The starting design is an 86-residue minibinder that lays its fourth strand along a strand of the target, extending the sheet, and rests its helix against a target helix. The target is a probable AsnC family transcriptional regulator from the Terrabacteria group, possibly just one domain of it.

Target sequence: MITAFVLIRPRGNRVQALGEAIAELPQVAEVYSVTGPYDLVALVRLKDVEELDDVVTQGILSLEGVERTETLLAFRAYPRRLLDQGFALGQG

Starting design: GKPEYEIEVKIEIPAKDGRKHKIWGYFEYEDEDDVTIEMIAELPLKNGVDRIRAIFYGISDKTAEEEFEKFLKLAKKMAKSLEKLQ

Binder R51 and R53 pair through their backbones with target T69, T71 and L73, while binder F56 and Y57 cover target F75. The binder's helix, from K73 to L85, meets the target between V49 and T57. Every structure and outcome here is a computer prediction, untested by experiment. We mutate the binder and compare each variant with the template, the best design so far.

We begin with L74W, and predicted affinity falls sharply. The leucine sits in the binder's helix against target V49, E50 and L52. With tryptophan, no reliable binding pose emerges, which suggests too little room for so large a ring.

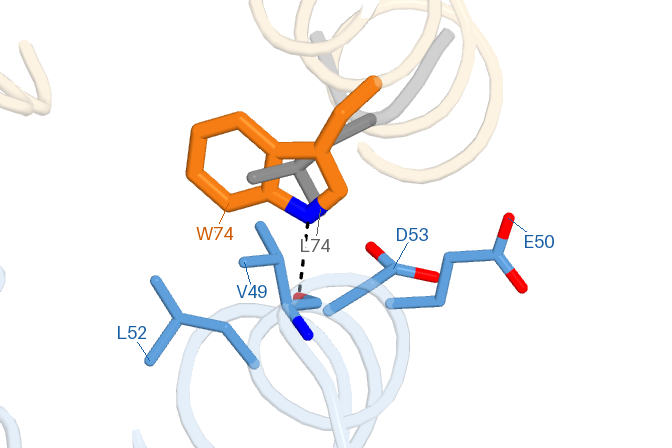
L74W near target V49, E50, L52 and D53, with the old side chain gray, the new one orange and target residues blue. In every panel, a dashed line is a polar contact in that particular model; only those that persist from model to model count as bonds in the text.

Carrying E67D and L82A, both in the helix, the modelled complex appears less stable than the template. Binder E67 has no consistent target contact, whereas L82 leans on target T57. The variant's pose is uncertain. Losing the leucine's bulk is a plausible cause, but we cannot separate the two mutations.

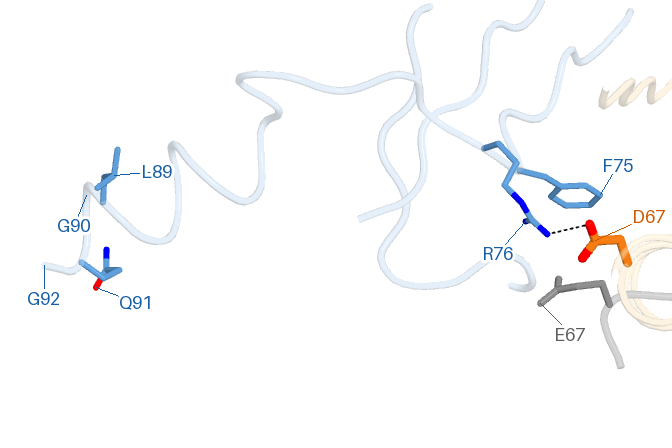
E67D, shown with target F75, R76, L89, G90, Q91 and G92.

With D50F and I52V, the predicted interaction is undermined. On the binder's pairing strand, D50 touches target L61 and hydrogen-bonds to T69, and I52 lies on target T71 and L73. The variant cannot be placed with confidence. A bulky ring replacing a small polar group may be responsible, though the shorter valine could contribute.

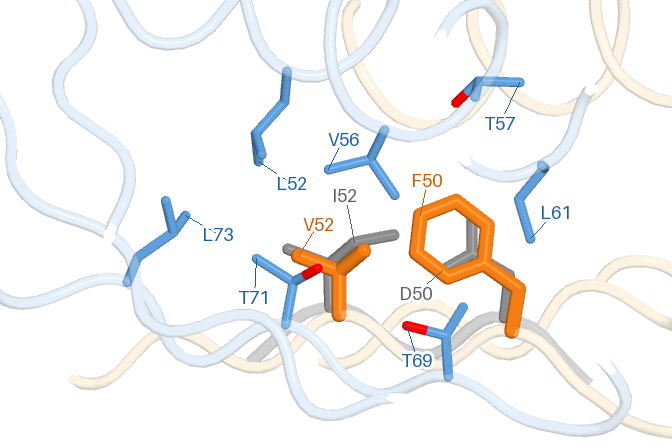
D50F and I52V among target L52, V56, T57, L61, T69, T71 and L73.

Next is L45T, which neither helps nor hurts computed binding. This residue on the binder's third strand touches target L61 as either leucine or threonine, so a smaller, more polar side chain seems adequate. The starting design remains our template.

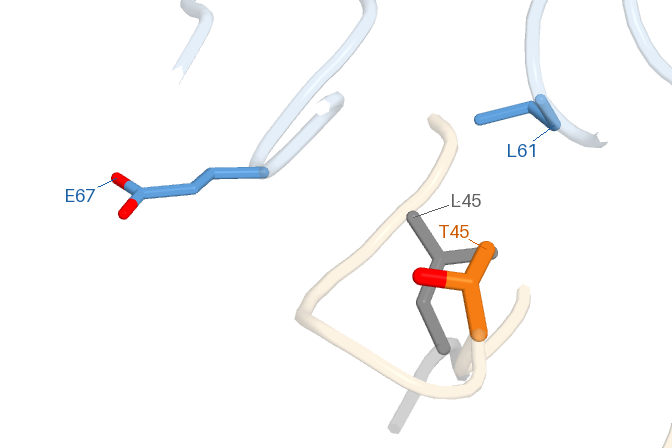
L45T beside target L61 and E67.

The L74A variant's predicted affinity is higher than the template's. Alanine still touches target V49 and E50 but gives up L52, and binder F71 now reaches target L73. Taken with the tryptophan result, this suggests that a small side chain lets the helix settle more closely. L74A joins the template.

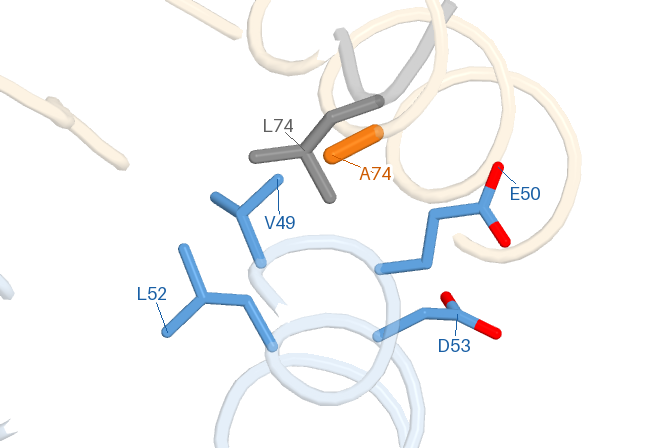
L74A with target V49, E50, L52 and D53.

For the L82Y variant, predicted binding deteriorates. Leucine rests firmly on target T57, while tyrosine only grazes it. The long, flat ring apparently fits this spot less well than a branched aliphatic group, so leucine stays.

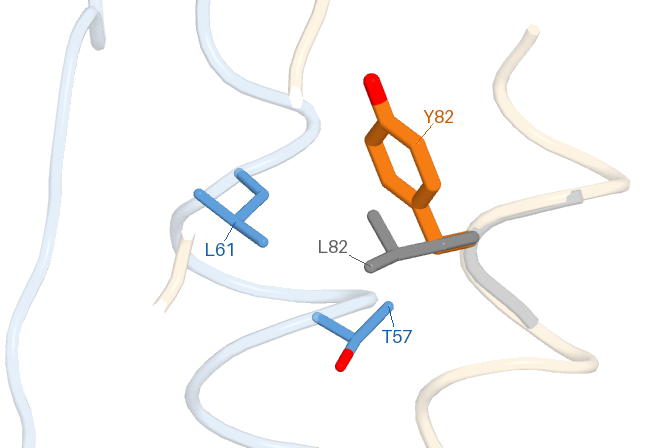
L82Y next to target T57 and L61.

With M78I, expected affinity is greatly diminished. Methionine extends from the binder's helix to target L52, D53 and V56, and the isoleucine variant has no dependable pose. Both are hydrophobic, so shape is the likely issue: isoleucine is shorter and branches near the backbone, where methionine can bend to fit.

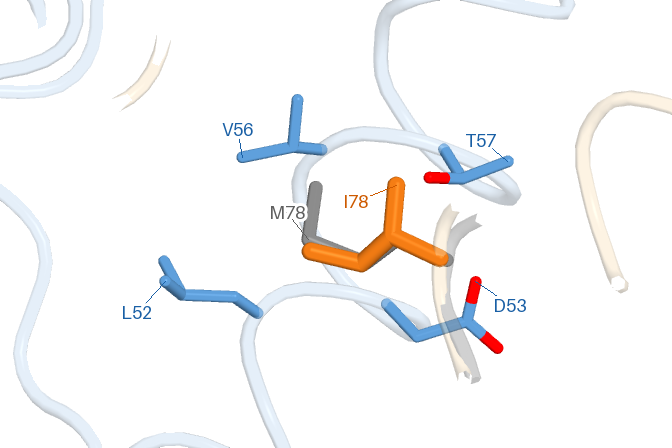
M78I facing target L52, D53, V56 and T57.

Carrying V49E and I52V, the complex is predicted to be more stable. Binder position 49 trades simple contact with target R68 for a salt bridge and keeps its backbone hydrogen bond to T69. Binder V52 covers target T71 and L73 as isoleucine did. We cannot divide the credit, but valine's acceptance here points to D50F as the earlier problem, albeit on a different template. Both mutations are carried forward.

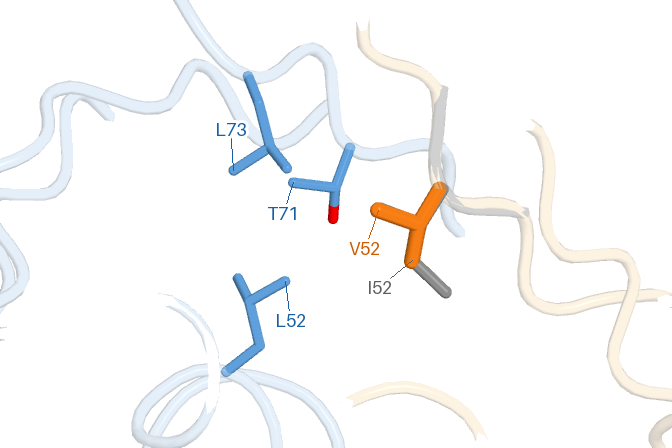
I52V against target L52, T71 and L73.

Due to K77Y, the modelled interaction is severely undermined. The lysine lies against target D53, and with tyrosine no convincing pose is found. This part of the target is acidic, so it probably prefers a flexible, positive side chain to a neutral ring.

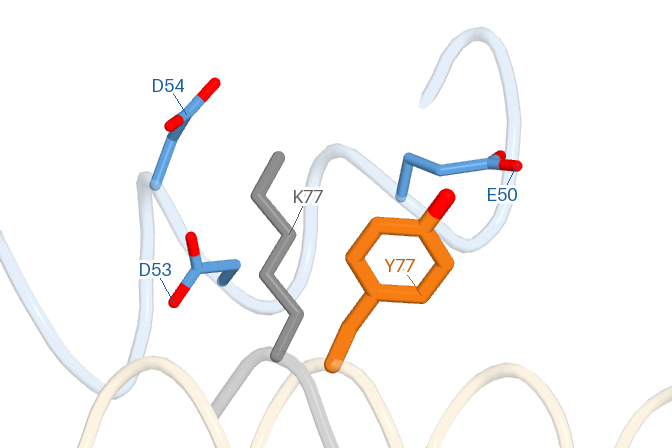
K77Y near target E50, D53 and D54.

We then evaluate Y57I, which badly hurts predicted binding. Tyrosine, on the binder's fourth strand, lies against target F75, which isoleucine scarcely reaches. Binder I59 also loses F75, and binder L45 loses target L61. The broad aromatic face may help hold the whole sheet in position.

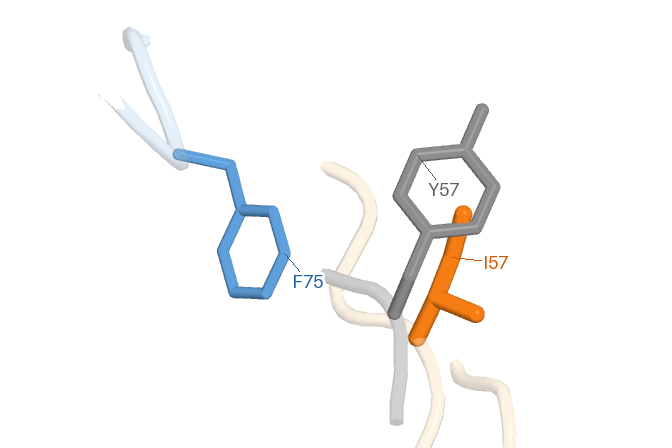
Y57I beside target F75.

The D50S variant's computed affinity is higher than the template's. Serine keeps aspartate's contact with target L61 and its hydrogen bond to T69. Elsewhere, binder E49 gains a backbone hydrogen bond with target E67, and binder Y57 now touches and hydrogen-bonds to target R76, though binder I59 leaves F75. A small, uncharged polar group is probably easier to bury beside a leucine than a carboxylate is. D50S enters the template.

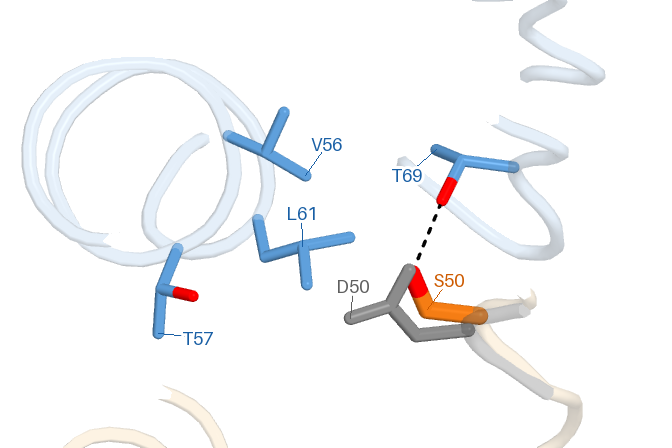
D50S with target V56, T57, L61 and T69.

For the variant with Y5K and I55K, predicted binding persists essentially unchanged. Position 5, on the binder's first strand, has no lasting target contact either way, and position 55 only brushes target F75 before and after. Binder R51 no longer sits close to the like charge of target R68, without evident benefit. We keep neither lysine.

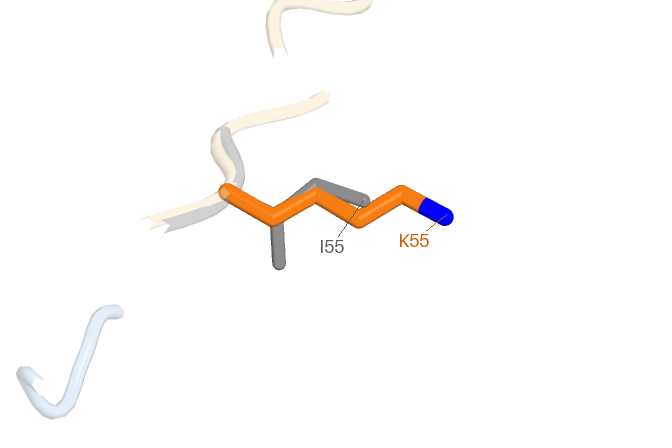
I55K, with no target residue near enough to draw.

With K62E, predicted affinity is retained. Neither side chain at this helix position engages the target steadily, which probably explains why reversing the charge matters so little. Binder R51 again parts from target R68, and binder Y57 lets go of target R76. The template stands.

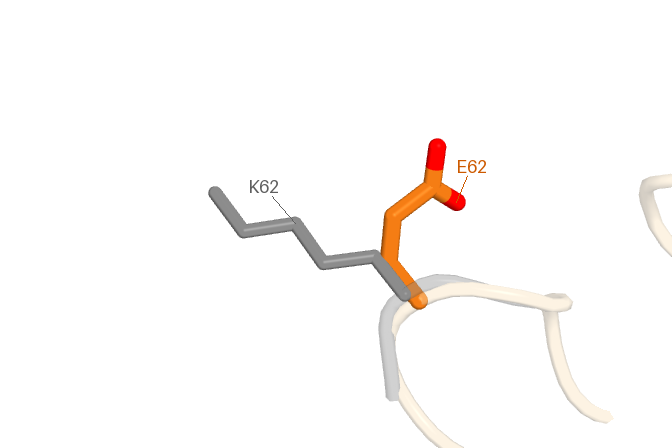
K62E, with no target residue within drawing distance.

Carrying K73R, the modelled complex appears about as stable as the template. Arginine preserves the salt bridge from the binder's helix to target E50, although lysine's snug contact with that residue goes, as does the packing of binder Y57 against target R76. Either positive side chain seems to serve, and we keep lysine.

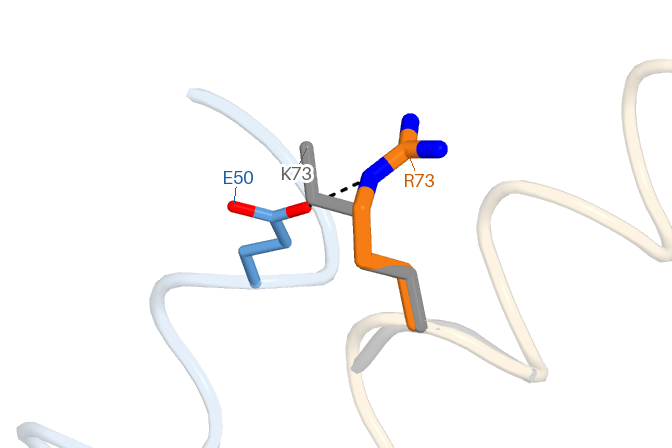
K73R opposite target E50.

We return to L45T on the current template, and the predicted interaction is undisturbed. Threonine again touches target L61. Binder R51 gains a salt bridge with target E70, while binder Y57 loses target R76 and binder L82 loses target L61. These shifts may offset one another, and the mutation is not adopted.

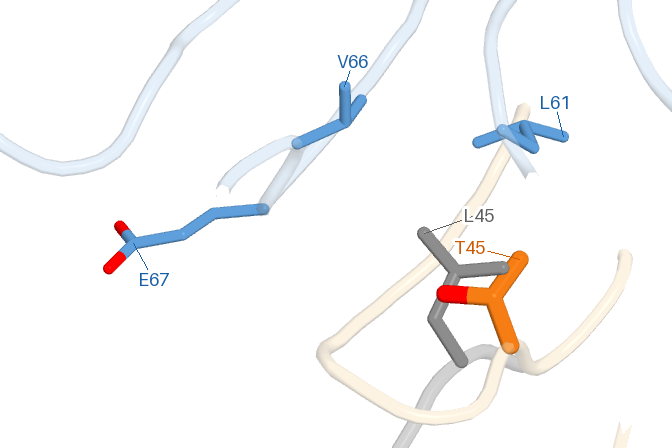
L45T with target L61, V66 and E67.

We evaluate F71E, which greatly hurts computed binding. The phenylalanine reaches from the binder's helix to target L73, and the glutamate variant yields no trustworthy pose. A charge is poorly suited to that hydrophobic contact, and removing the ring may also disturb the binder's own core.

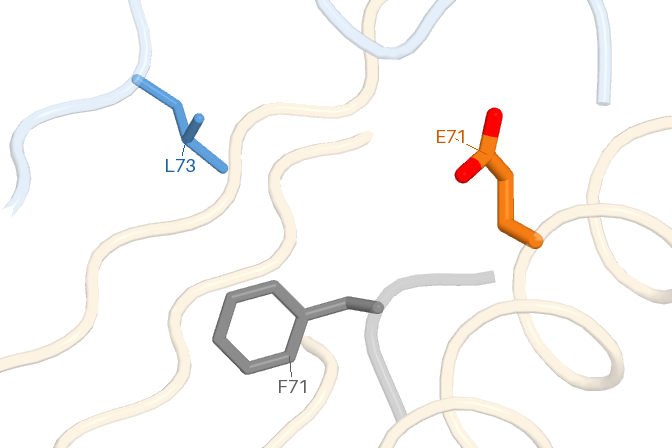
F71E near target L73, with the variant laid onto the earlier design's pose.

The E49A variant's expected affinity is about the same as the template's. Alanine keeps the backbone hydrogen bond to target T69 but not the one to E67, and binder Y57 loses target R76. The glutamate's salt bridge to target R68 is already absent in this template, so its side chain seems dispensable here. The template is unchanged.

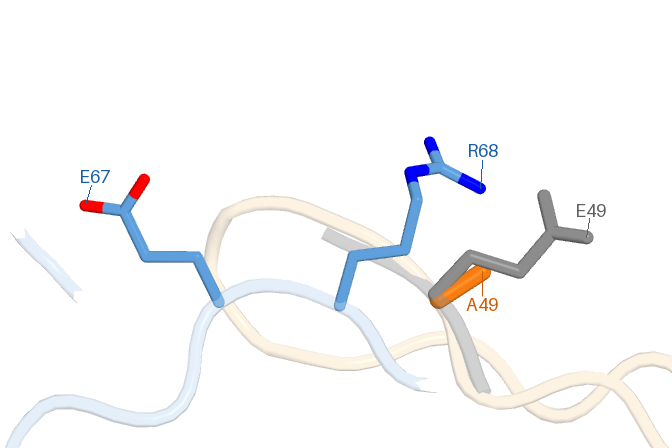
E49A beside target E67 and R68.

The best design overall therefore carries V49E, D50S, I52V and L74A. It is predicted to bind far better than the starting design, with a confidently modelled interface.

Final design: GKPEYEIEVKIEIPAKDGRKHKIWGYFEYEDEDDVTIEMIAELPLKNGESRVRAIFYGISDKTAEEEFEKFLKAAKKMAKSLEKLQ

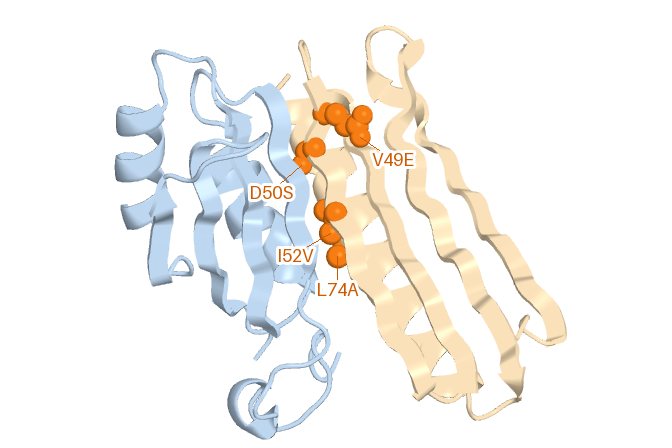
The whole final complex, with the target pale blue, the binder pale orange and side chains that differ from the start as orange spheres.

So what does this target want? The predictions favor a binder strand whose positions 49, 51 and 53 pair through the backbone with the target from E67 to L73. Along that strand they favor a small, neutral hydrogen-bonding residue at 50, valine or isoleucine at 52 over target T71 and L73, and tyrosine at 57 against target F75. The tyrosine's further contact with target R76 comes and goes with little predicted effect.

On the binder's helix, they favor phenylalanine at 71 against target L73, a small alanine at 74, flexible methionine at 78 and leucine at 82 over target T57. Positive side chains at 73 and 77 suit target E50 and D53. Binder positions 5, 45, 49, 55 and 62 tolerate the substitutions tried. The changes to avoid, by these predictions, are large rings at 74, 77, 82 and probably 50, isoleucine at 57 or 78, and a negative charge at 71.